Antibody substitutions against a bacterial carrier domain-containing protein

The target is a bacterial carrier domain-containing protein, or possibly one domain of it: MTNEEITGKVQEIFRDVFQAPELVINPEMTANDVDKWDSLTHLTMIARVEEAFGFRFKLKEMVKMKNVGDMLIIINEKVNA

The starting antibody Fv, with its heavy and light chains each numbered sequentially: VH: QVQLQESGPGLVKPSETLSLTCTVSGFSLSGSSWHWVRQAPGKGLEWLGVILSSGLTGYNTPFTSRLTISVDTSKNQFSLKLSSVTAADTAVYYCARFDIRGSVHWGQGTLVTVSS VL: EIVLTQSPDFQSVTPKEKVTITCRASQSVRKYLHWYQQKPDQSPKLLIKHASELASGIPSRFSGSGSGTDFTLTINSLEAEDAATYYCQQTNSFPLTFGQGTKLEIK

A model of the two together, with the target as the first chain:
């Protein structure tokens, strides 16, 4: 799965979960940059990513994830391993 | 119509394990987070923890040593086990889906009494 | 952990009057503060989401305001069916927490 395919799927998840149909994700993006991104929608977003890509995040990965870029790297490692 | 329903024994002896199951109908467990909340008689609401359909969990700090939340996706169910119970664990137990962007769903709640 | 403190704990009120309930957070929850109504022997029901957004199917006499640490639930022209216990909930940070509750009774 290419980085472009991963990014596109994550962007559609973000648009749905955060109710932001025009949102364009970028690697530096954090919860402070996106309206309606709280702890609860964060879990919903994580659940949608796990479902869409067929893997599970580890707790240590969740704690260390600072931005969308970190998440995209983890997804790439999980789906292309 | 999304429905959540708690089930399990209403009476548990002290020091034993409280075990409850939430059955979800009208909605898949995938893509959401699933929560347990309890309410002691005459008291407020207390969040216990959360599970994703992948099995990823998060527990409220006082419960990390006693609480296990699990999921059975084939039955569209998630479950709670609370070990070493005391009278302080007597409460109505709710399962819930907290989708603030859409709708919040609670089970009807089930009273569990911890008594000798 | 973010502690939510409601005020008052209990209030006896006359129908058609305005009621104000407050919720104070021990640290900022931004706008991620929600209000629930719970009647005896029932599950909680969402009233207000994100501090000020009216939940679907909730009468317009309910409103919410605030951000950061100080939040208010207002019931304009109280009705008899509004006798219940009201809880605030924050979803800014785990663990999710609720206020201790405010019980409203009708005089």
């Amino acid at each position: 799965m290419t980085n472009e395919e991963i990014t596109g799927k994550v962007q559609e998840i973000f648009r749905d979960v955060f109710q932001a149909p025009e949102l364009v994700i970028n690697p530096e993006m954090t919860a402070n940059d996106v309206d309606k991104w709280d702890s609860l929608t964060h879990l919903t977003m994580i659940a949608r990513v796990e479902e869409a890509f067929g893997f599970r995040f580890k707790l240590k990965e969740m704690v260390k994830m600072k931005n969308v870029g970190d998440m995209l790297i983890i997804i790439n490692e999980k789906v292309n391993a | 119509q999304v429905q959540l329903q708690e089930s399990g024994p209403g009476l548990v002896k002290p020091s034993e394990t409280l075990s409850l199951t939430c059955t979800v109908s009208g909605f898949s467990l995938s893509g959401s987070s699933w929560h347990w909340v309890r309410q002691a008689p005459g008291k407020g609401l207390e969040w216990l923890g959360v599970i994703l359909s992948s099995g990823l969990t998060g527990y409220n700090t006082p419960f990390t040593s006693r609480l296990t939340i699990s999921v059975d996706t084939s039955k569209n169910q998630f479950s709670l086990k609370l070990s070493s119970v005391t009278a302080a664990d007597t409460a109505v137990y709710y399962c819930a889906r907290f989708d603030i962007r859409g709708s919040v769903h609670w089970g009807q709640g089930t009273l569990v009494t911890v008594s000798s | 952990e973010i502690v939510l403190t409601q005020s008052p704990d209990f209030q006896s009120v006359t129908p058609k009057e305005k009621v104000t309930i407050t919720c104070r957070a021990s640290q900022s929850v931004r706008k991620y503060l929600h209000w629930y109504q719970q009647k005896p022997d029932q599950s909680p029901k969402l009233l207000i989401k994100h501090a000020s957004e009216l939940a679907s199917g909730i009468p317009s006499r309910f409103s919410g305001s605030g951000s950061g640490t100080d939040f208010t639930l207002t019931i304009n022209s109280l009705e008899a069916e509004d006798a219940a216990t009201y809880y605030c909930q924050q979803t800014n940070s785990f663990p999710l927490t609720f206020g201790q509750g405010t019980k409203l009774e009708i005089k």

Every structure and binding outcome described here comes from computation, not from experiment.

Problem 1. With the starting antibody as the parent, what does light F94T in CDR-L3 do? Solution. It is expected to reduce affinity, so the parent stays. Light Phe94 rests against target Ser39 and Leu43, whereas threonine only grazes Ser39. The small, polar side chain probably leaves a hydrophobic patch uncovered.

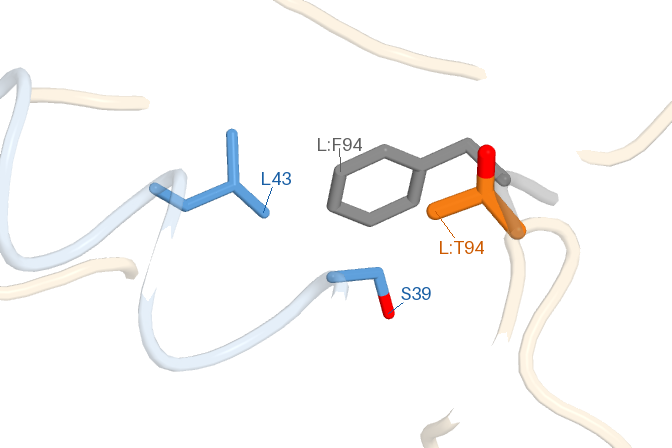
Light F94T beside target Ser39 and Leu43, with the old side chain gray, the new one orange and target residues blue. Throughout, dashed lines are the polar contacts of just the one model drawn; the text goes by what most predictions agree on, which may be fewer bonds.

Problem 2. How does heavy I100V in CDR-H3 fare? Solution. Predicted affinity is essentially unchanged, and the parent is kept. Heavy Ile100 touches target Leu40, while valine instead meets target Val17 and Thr44 and makes a backbone hydrogen bond to Gln19. Heavy Arg101 loses its own backbone bond to that glutamine, so gains and losses seem to cancel.

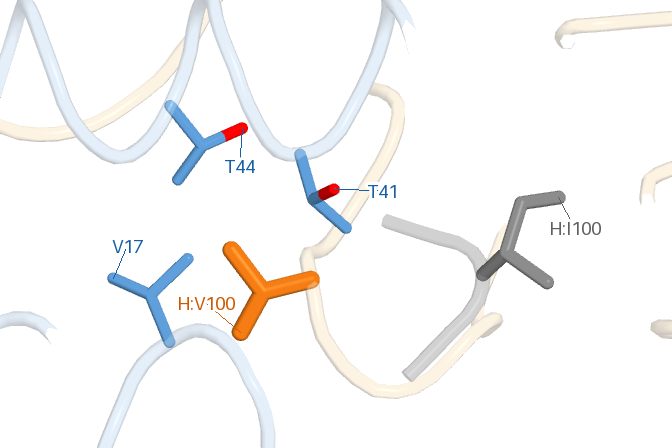
Heavy I100V near target Val17, Thr41 and Thr44, with the old binder laid onto the new pose.

Problem 3. What follows from combining heavy G31N, heavy R101K and light R30K? Solution. Lower affinity is expected, and the mutant is set aside. The antibody adopts a different pose. Heavy Arg101 forms a salt bridge with target Asp16 and touches Val17 and Gln19, but its lysine replacement holds no lasting contact. Light Lys30 pairs with target Asp16 instead of bonding to the Trp37 backbone, and lies near the like charge of target Arg48. Heavy position 31 stays peripheral. Conserving charge does not conserve this interface, though no single substitution can be blamed.

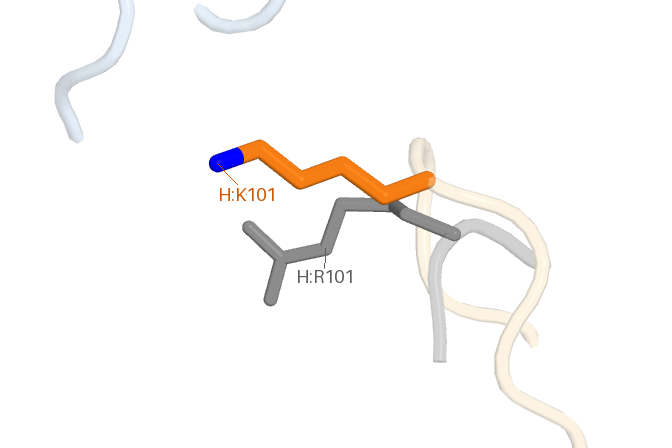
Heavy R101K, with the old binder laid onto the new pose and no target residue near enough to draw.

Problem 4. What happens with heavy S54T, heavy F98G and light F94E? Solution. Together they are expected to reduce affinity sharply, and the parent stays. No reliable pose emerges. In the parent, heavy Ser54 hydrogen-bonds to target Glu50 and Arg56, heavy Phe98 covers target Leu40, and light Phe94 covers target Ser39 and Leu43. Removing both rings and placing a charge beside a leucine plausibly undermines the hydrophobic center.

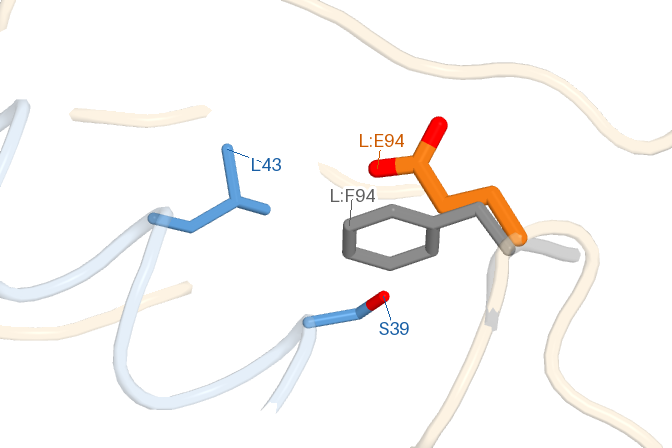
Light F94E near target Ser39 and Leu43, with the mutant laid onto the parent's pose.

Problem 5. What does heavy F98G do alone? Solution. A large loss of affinity is predicted, so it is not adopted. Glycine has no side chain to replace the CDR-H3 ring against target Leu40, and it may also loosen the loop. This substitution by itself is enough to leave the binding pose uncertain.

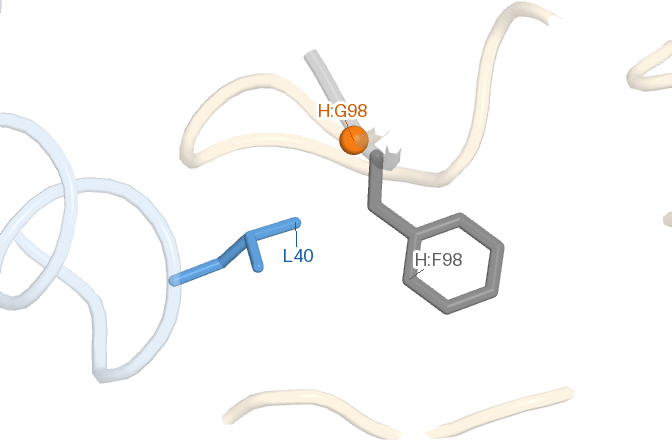
Heavy F98G near target Leu40, with the mutant laid onto the parent's pose.

Problem 6. How does a mutant with heavy V50W, L52H and I100V compare? Solution. It is expected to bind far more weakly than the parent, which is retained. In the parent's CDR-H2, heavy Val50 meets target Leu43 and heavy Leu52 meets target Ile46 and Ala47, but the mutant cannot be placed with confidence. Since I100V alone is neutral, suspicion falls on the bulk of tryptophan, the polarity of histidine, or both.

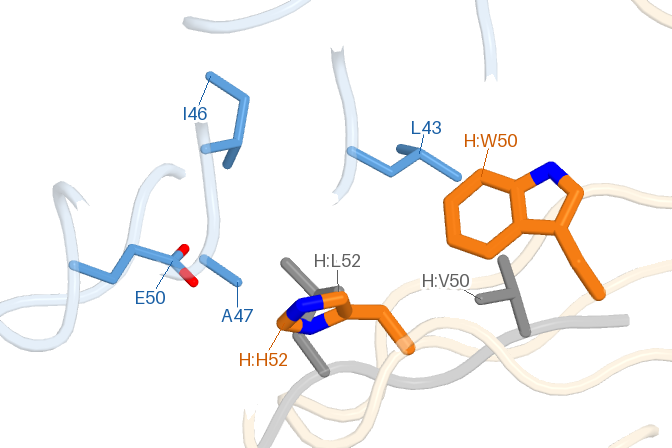
Heavy L52H and V50W beside target Leu43, Ile46, Ala47 and Glu50.

Problem 7. What is the effect of heavy S30T, heavy F98Y and light R30S? Solution. The set is expected to reduce affinity and is dropped. The pose shifts, and none of the new residues keeps a steady hold. Heavy position 98 leaves target Leu40, light position 30 loses its bond to the target Trp37 backbone, and heavy position 30 gives up a faint touch on target Glu51. The added tyrosine hydroxyl or the short reach of serine could be responsible, but neither is isolated.

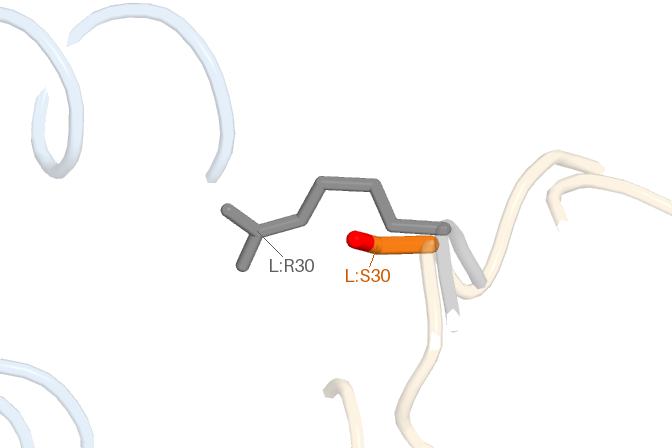
Light R30S, with the old binder laid onto the new pose and no target residue within drawing range.

Problem 8. What comes of heavy I100L with light Y32F and N92K? Solution. This mutant is expected to enhance affinity greatly and becomes the parent. In CDR-L1, light Phe32 gives up tyrosine's hydrogen bond to the target Lys36 backbone, but lies against Trp37 as well as Lys36 and Asp38. Light Arg30 moves its hydrogen bonding from the backbone of target Trp37 to those of Ala31 and Val34. Light Lys92 keeps the backbone bond to target Ser39, and heavy Leu100 only brushes target Leu40. A better fit of CDR-L1 along this target loop may explain the gain, though the credit belongs to the set.

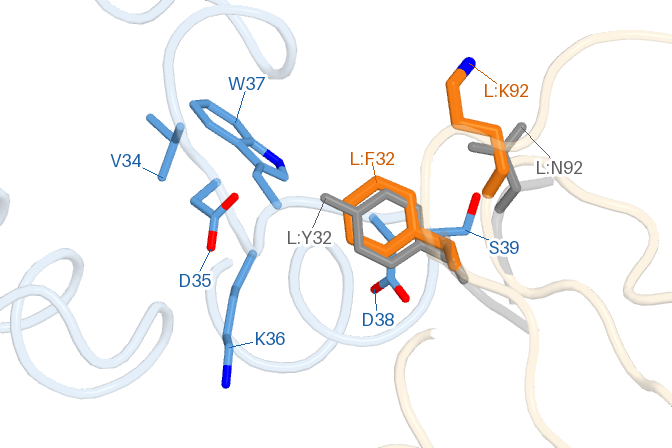
Light Y32F and N92K beside the target stretch from Val34 to Ser39.

Problem 9. What do heavy S33P, heavy S54E and light H50Y do to this parent? Solution. They leave expected affinity about level and are not carried forward. Heavy Pro33 preserves the contact with target Leu43, and light Tyr50 the one with target Lys36. Heavy Glu54 loses serine's hydrogen bonds to target Glu50 and Arg56, suggesting that these matter little or that the other substitutions compensate.

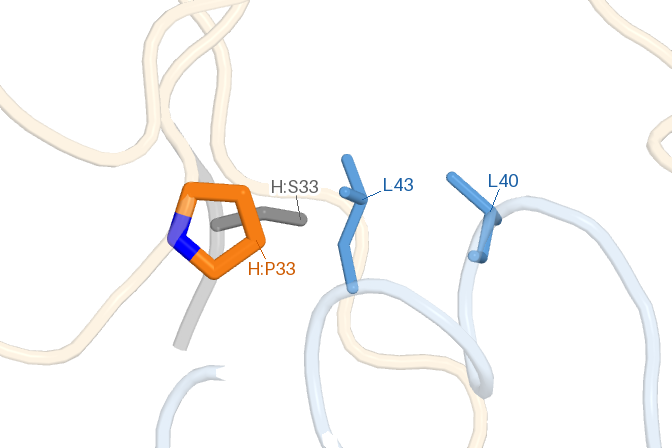
Heavy S33P beside target Leu40 and Leu43.

Problem 10. How does light L96Y in CDR-L3 fare? Solution. Predicted affinity falls steeply, and the parent stands. Light Leu96 only skims target Leu40 in the parent, yet with tyrosine no dependable pose is found. A large, rigid ring probably has too little room so near the center of the interface.

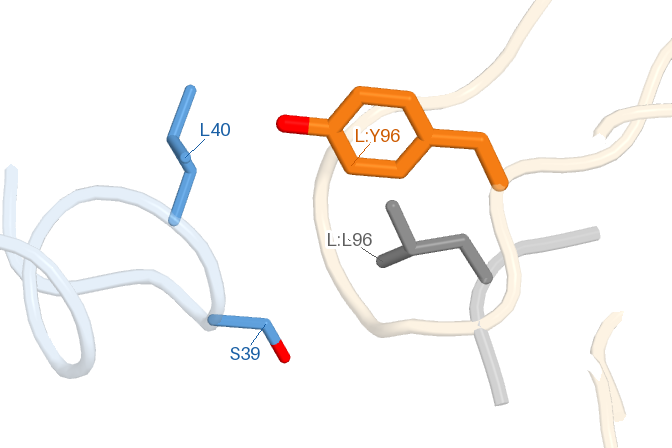
Light L96Y beside target Ser39 and Leu40.

Problem 11. What does heavy L52R in CDR-H2 bring? Solution. It is expected to reduce affinity, so leucine stays. Heavy Leu52 sits loosely by target Leu43, Ile46, Ala47 and Glu50. Arginine leans on Leu43 and forms a salt bridge with Glu50, but heavy Ser54 loses its bond to that glutamate and heavy Arg101 leaves target Val17. The new ion pair may not repay the cost of bringing a charge against a largely hydrophobic helix face.

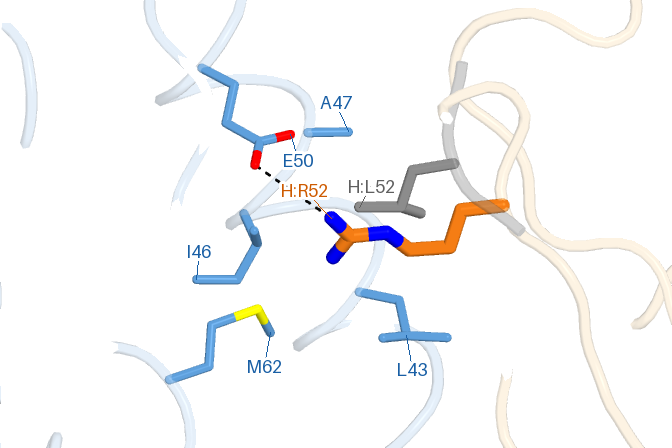
Heavy L52R among target Leu43, Ile46, Ala47, Glu50 and Met62.

Problem 12. What happens with heavy F98R in CDR-H3? Solution. The substitution is expected to enhance affinity, and this mutant becomes the parent. Arginine keeps the contact with target Leu40, presumably through the long hydrocarbon stem that glycine lacks. Heavy His35 and Val50 now also close around that leucine. Heavy Leu56 takes up target Leu43 as heavy Ser33 and Val50 release it, and heavy Ser54 loses its bond to target Glu50. Fuller enclosure of Leu40 is a likely source of the gain.

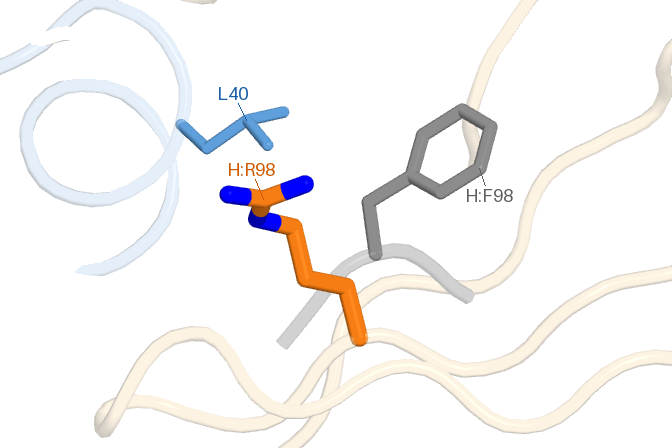
Heavy F98R beside target Leu40.

Problem 13. How do heavy L52I, heavy T57N and light F32L act together? Solution. Little change in affinity is expected, and the parent is kept. Heavy Ile52 still meets target Leu43, which heavy position 57 continues to graze. Light Leu32 retains only target Asp38 from the ring's span of Asp35 to Asp38. New hydrogen bonds from light Arg30 to target Asn32 and Trp37, and contact between light His50 and target Lys36, may make up the difference.

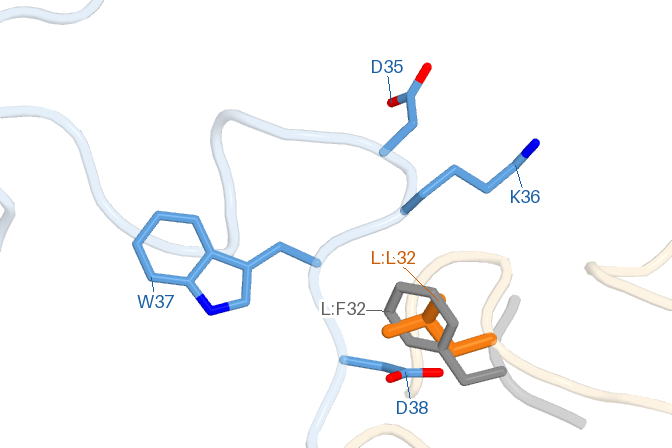
Light F32L beside target Asp35, Lys36, Trp37 and Asp38.

Problem 14. What results from heavy L100S with light T91I and F94M? Solution. Much weaker binding is predicted, and the mutant is discarded. It has no trustworthy pose to inspect. In the parent, heavy Leu100 touches target Val17 and Thr44, light Thr91 hydrogen-bonds to target Asp38 and Ser39, and light Phe94 covers target Ser39, Leu40 and Leu43. Isoleucine lacks threonine's hydroxyl and the other substitutions remove or reshape hydrophobic surface, so any of them could contribute.

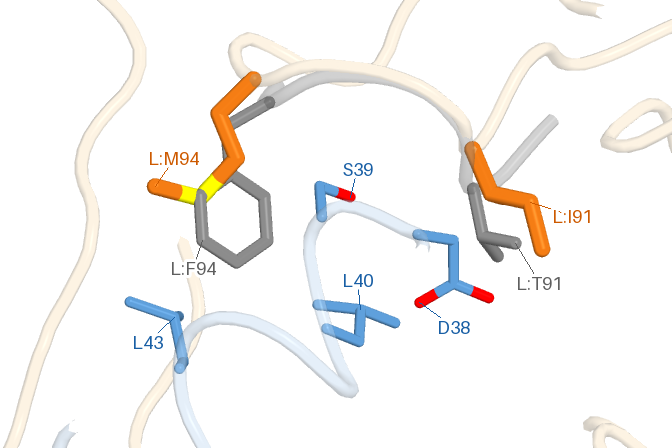
Light T91I and F94M beside target Asp38, Ser39, Leu40 and Leu43.

Problem 15. What does light F32R in CDR-L1 do? Solution. It is expected to reduce affinity severely, so phenylalanine remains. Arginine gains a salt bridge with target Asp38 and still touches Lys36, but abandons Asp35 and Trp37. The salt bridge from light Glu53 to target Lys36 also disappears, as does the bond between the backbones of light Thr91 and target Ser39. A positive charge here seems to disturb more than it adds.

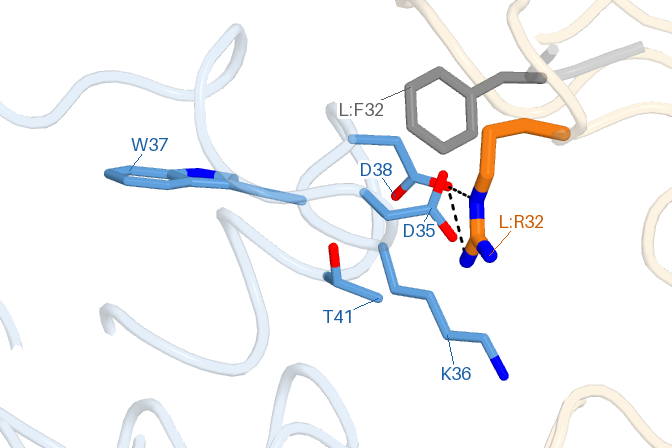
Light F32R beside target Asp35, Lys36, Trp37, Asp38 and Thr41.

Problem 16. What is the effect of heavy H35I in CDR-H1? Solution. Modelled affinity holds roughly steady, and the parent is retained. Heavy His35 presses against target Leu40, which isoleucine hardly reaches, and light Thr91 also loses touch with that leucine. A new salt bridge from heavy Arg98 to target Asp38 and contact between heavy Leu100 and target Gln19 may offset this.

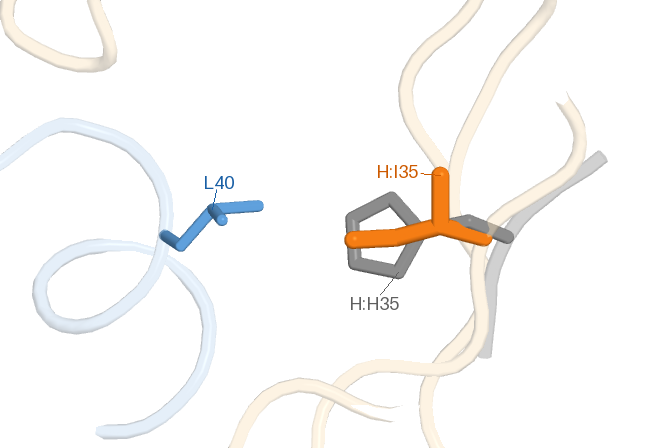
Heavy H35I beside target Leu40.

The best design overall is mutant 12, which carries heavy F98R and I100L with light Y32F and N92K. Its interface is modelled with confidence, and its expected affinity is far above that of the starting antibody.

Its sequence is: VH: QVQLQESGPGLVKPSETLSLTCTVSGFSLSGSSWHWVRQAPGKGLEWLGVILSSGLTGYNTPFTSRLTISVDTSKNQFSLKLSSVTAADTAVYYCARRDLRGSVHWGQGTLVTVSS VL: EIVLTQSPDFQSVTPKEKVTITCRASQSVRKFLHWYQQKPDQSPKLLIKHASELASGIPSRFSGSGSGTDFTLTINSLEAEDAATYYCQQTKSFPLTFGQGTKLEIK

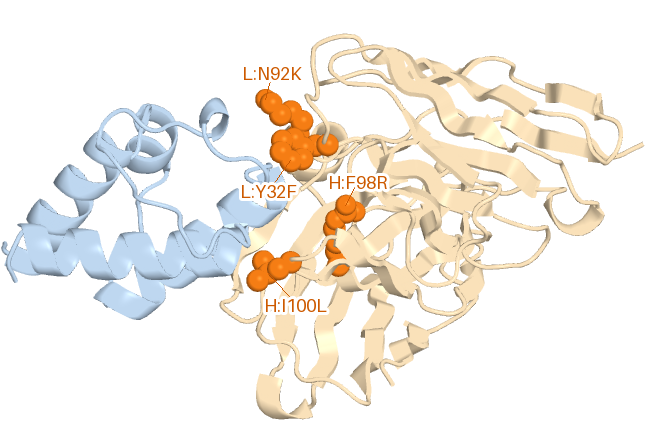
The final complex, with the target pale blue, the binder pale orange and side chains that differ from the start as orange spheres.

The predictions favor a binder that surrounds target Leu40 and Leu43. Heavy His35, Val50 and Arg98 join light Thr91, Phe94 and Leu96 around the first, while heavy Leu52, heavy Leu56 and light Phe94 cover the second. Heavy position 98 appears to need a substantial side chain that reaches the leucine, with arginine preferred to phenylalanine. Light position 94 does best with its aromatic ring and light position 96 with leucine, while heavy position 100 accepts several aliphatic residues.

Along the target stretch from Ala31 to Ser39, the models favor an uncharged residue at light position 32, such as phenylalanine, flanked by polar partners. Light Arg30 bonds to the target backbone, light Glu53 pairs with target Lys36, and light Thr91 bonds to target Asp38 and Ser39. Light position 92 reaches that serine through its backbone.

The predictions argue against glycine at heavy position 98, threonine at light position 94 and tyrosine at light position 96. They also disfavor arginine at heavy position 52 or light position 32, where a new salt bridge comes with lost contacts elsewhere and lower expected affinity.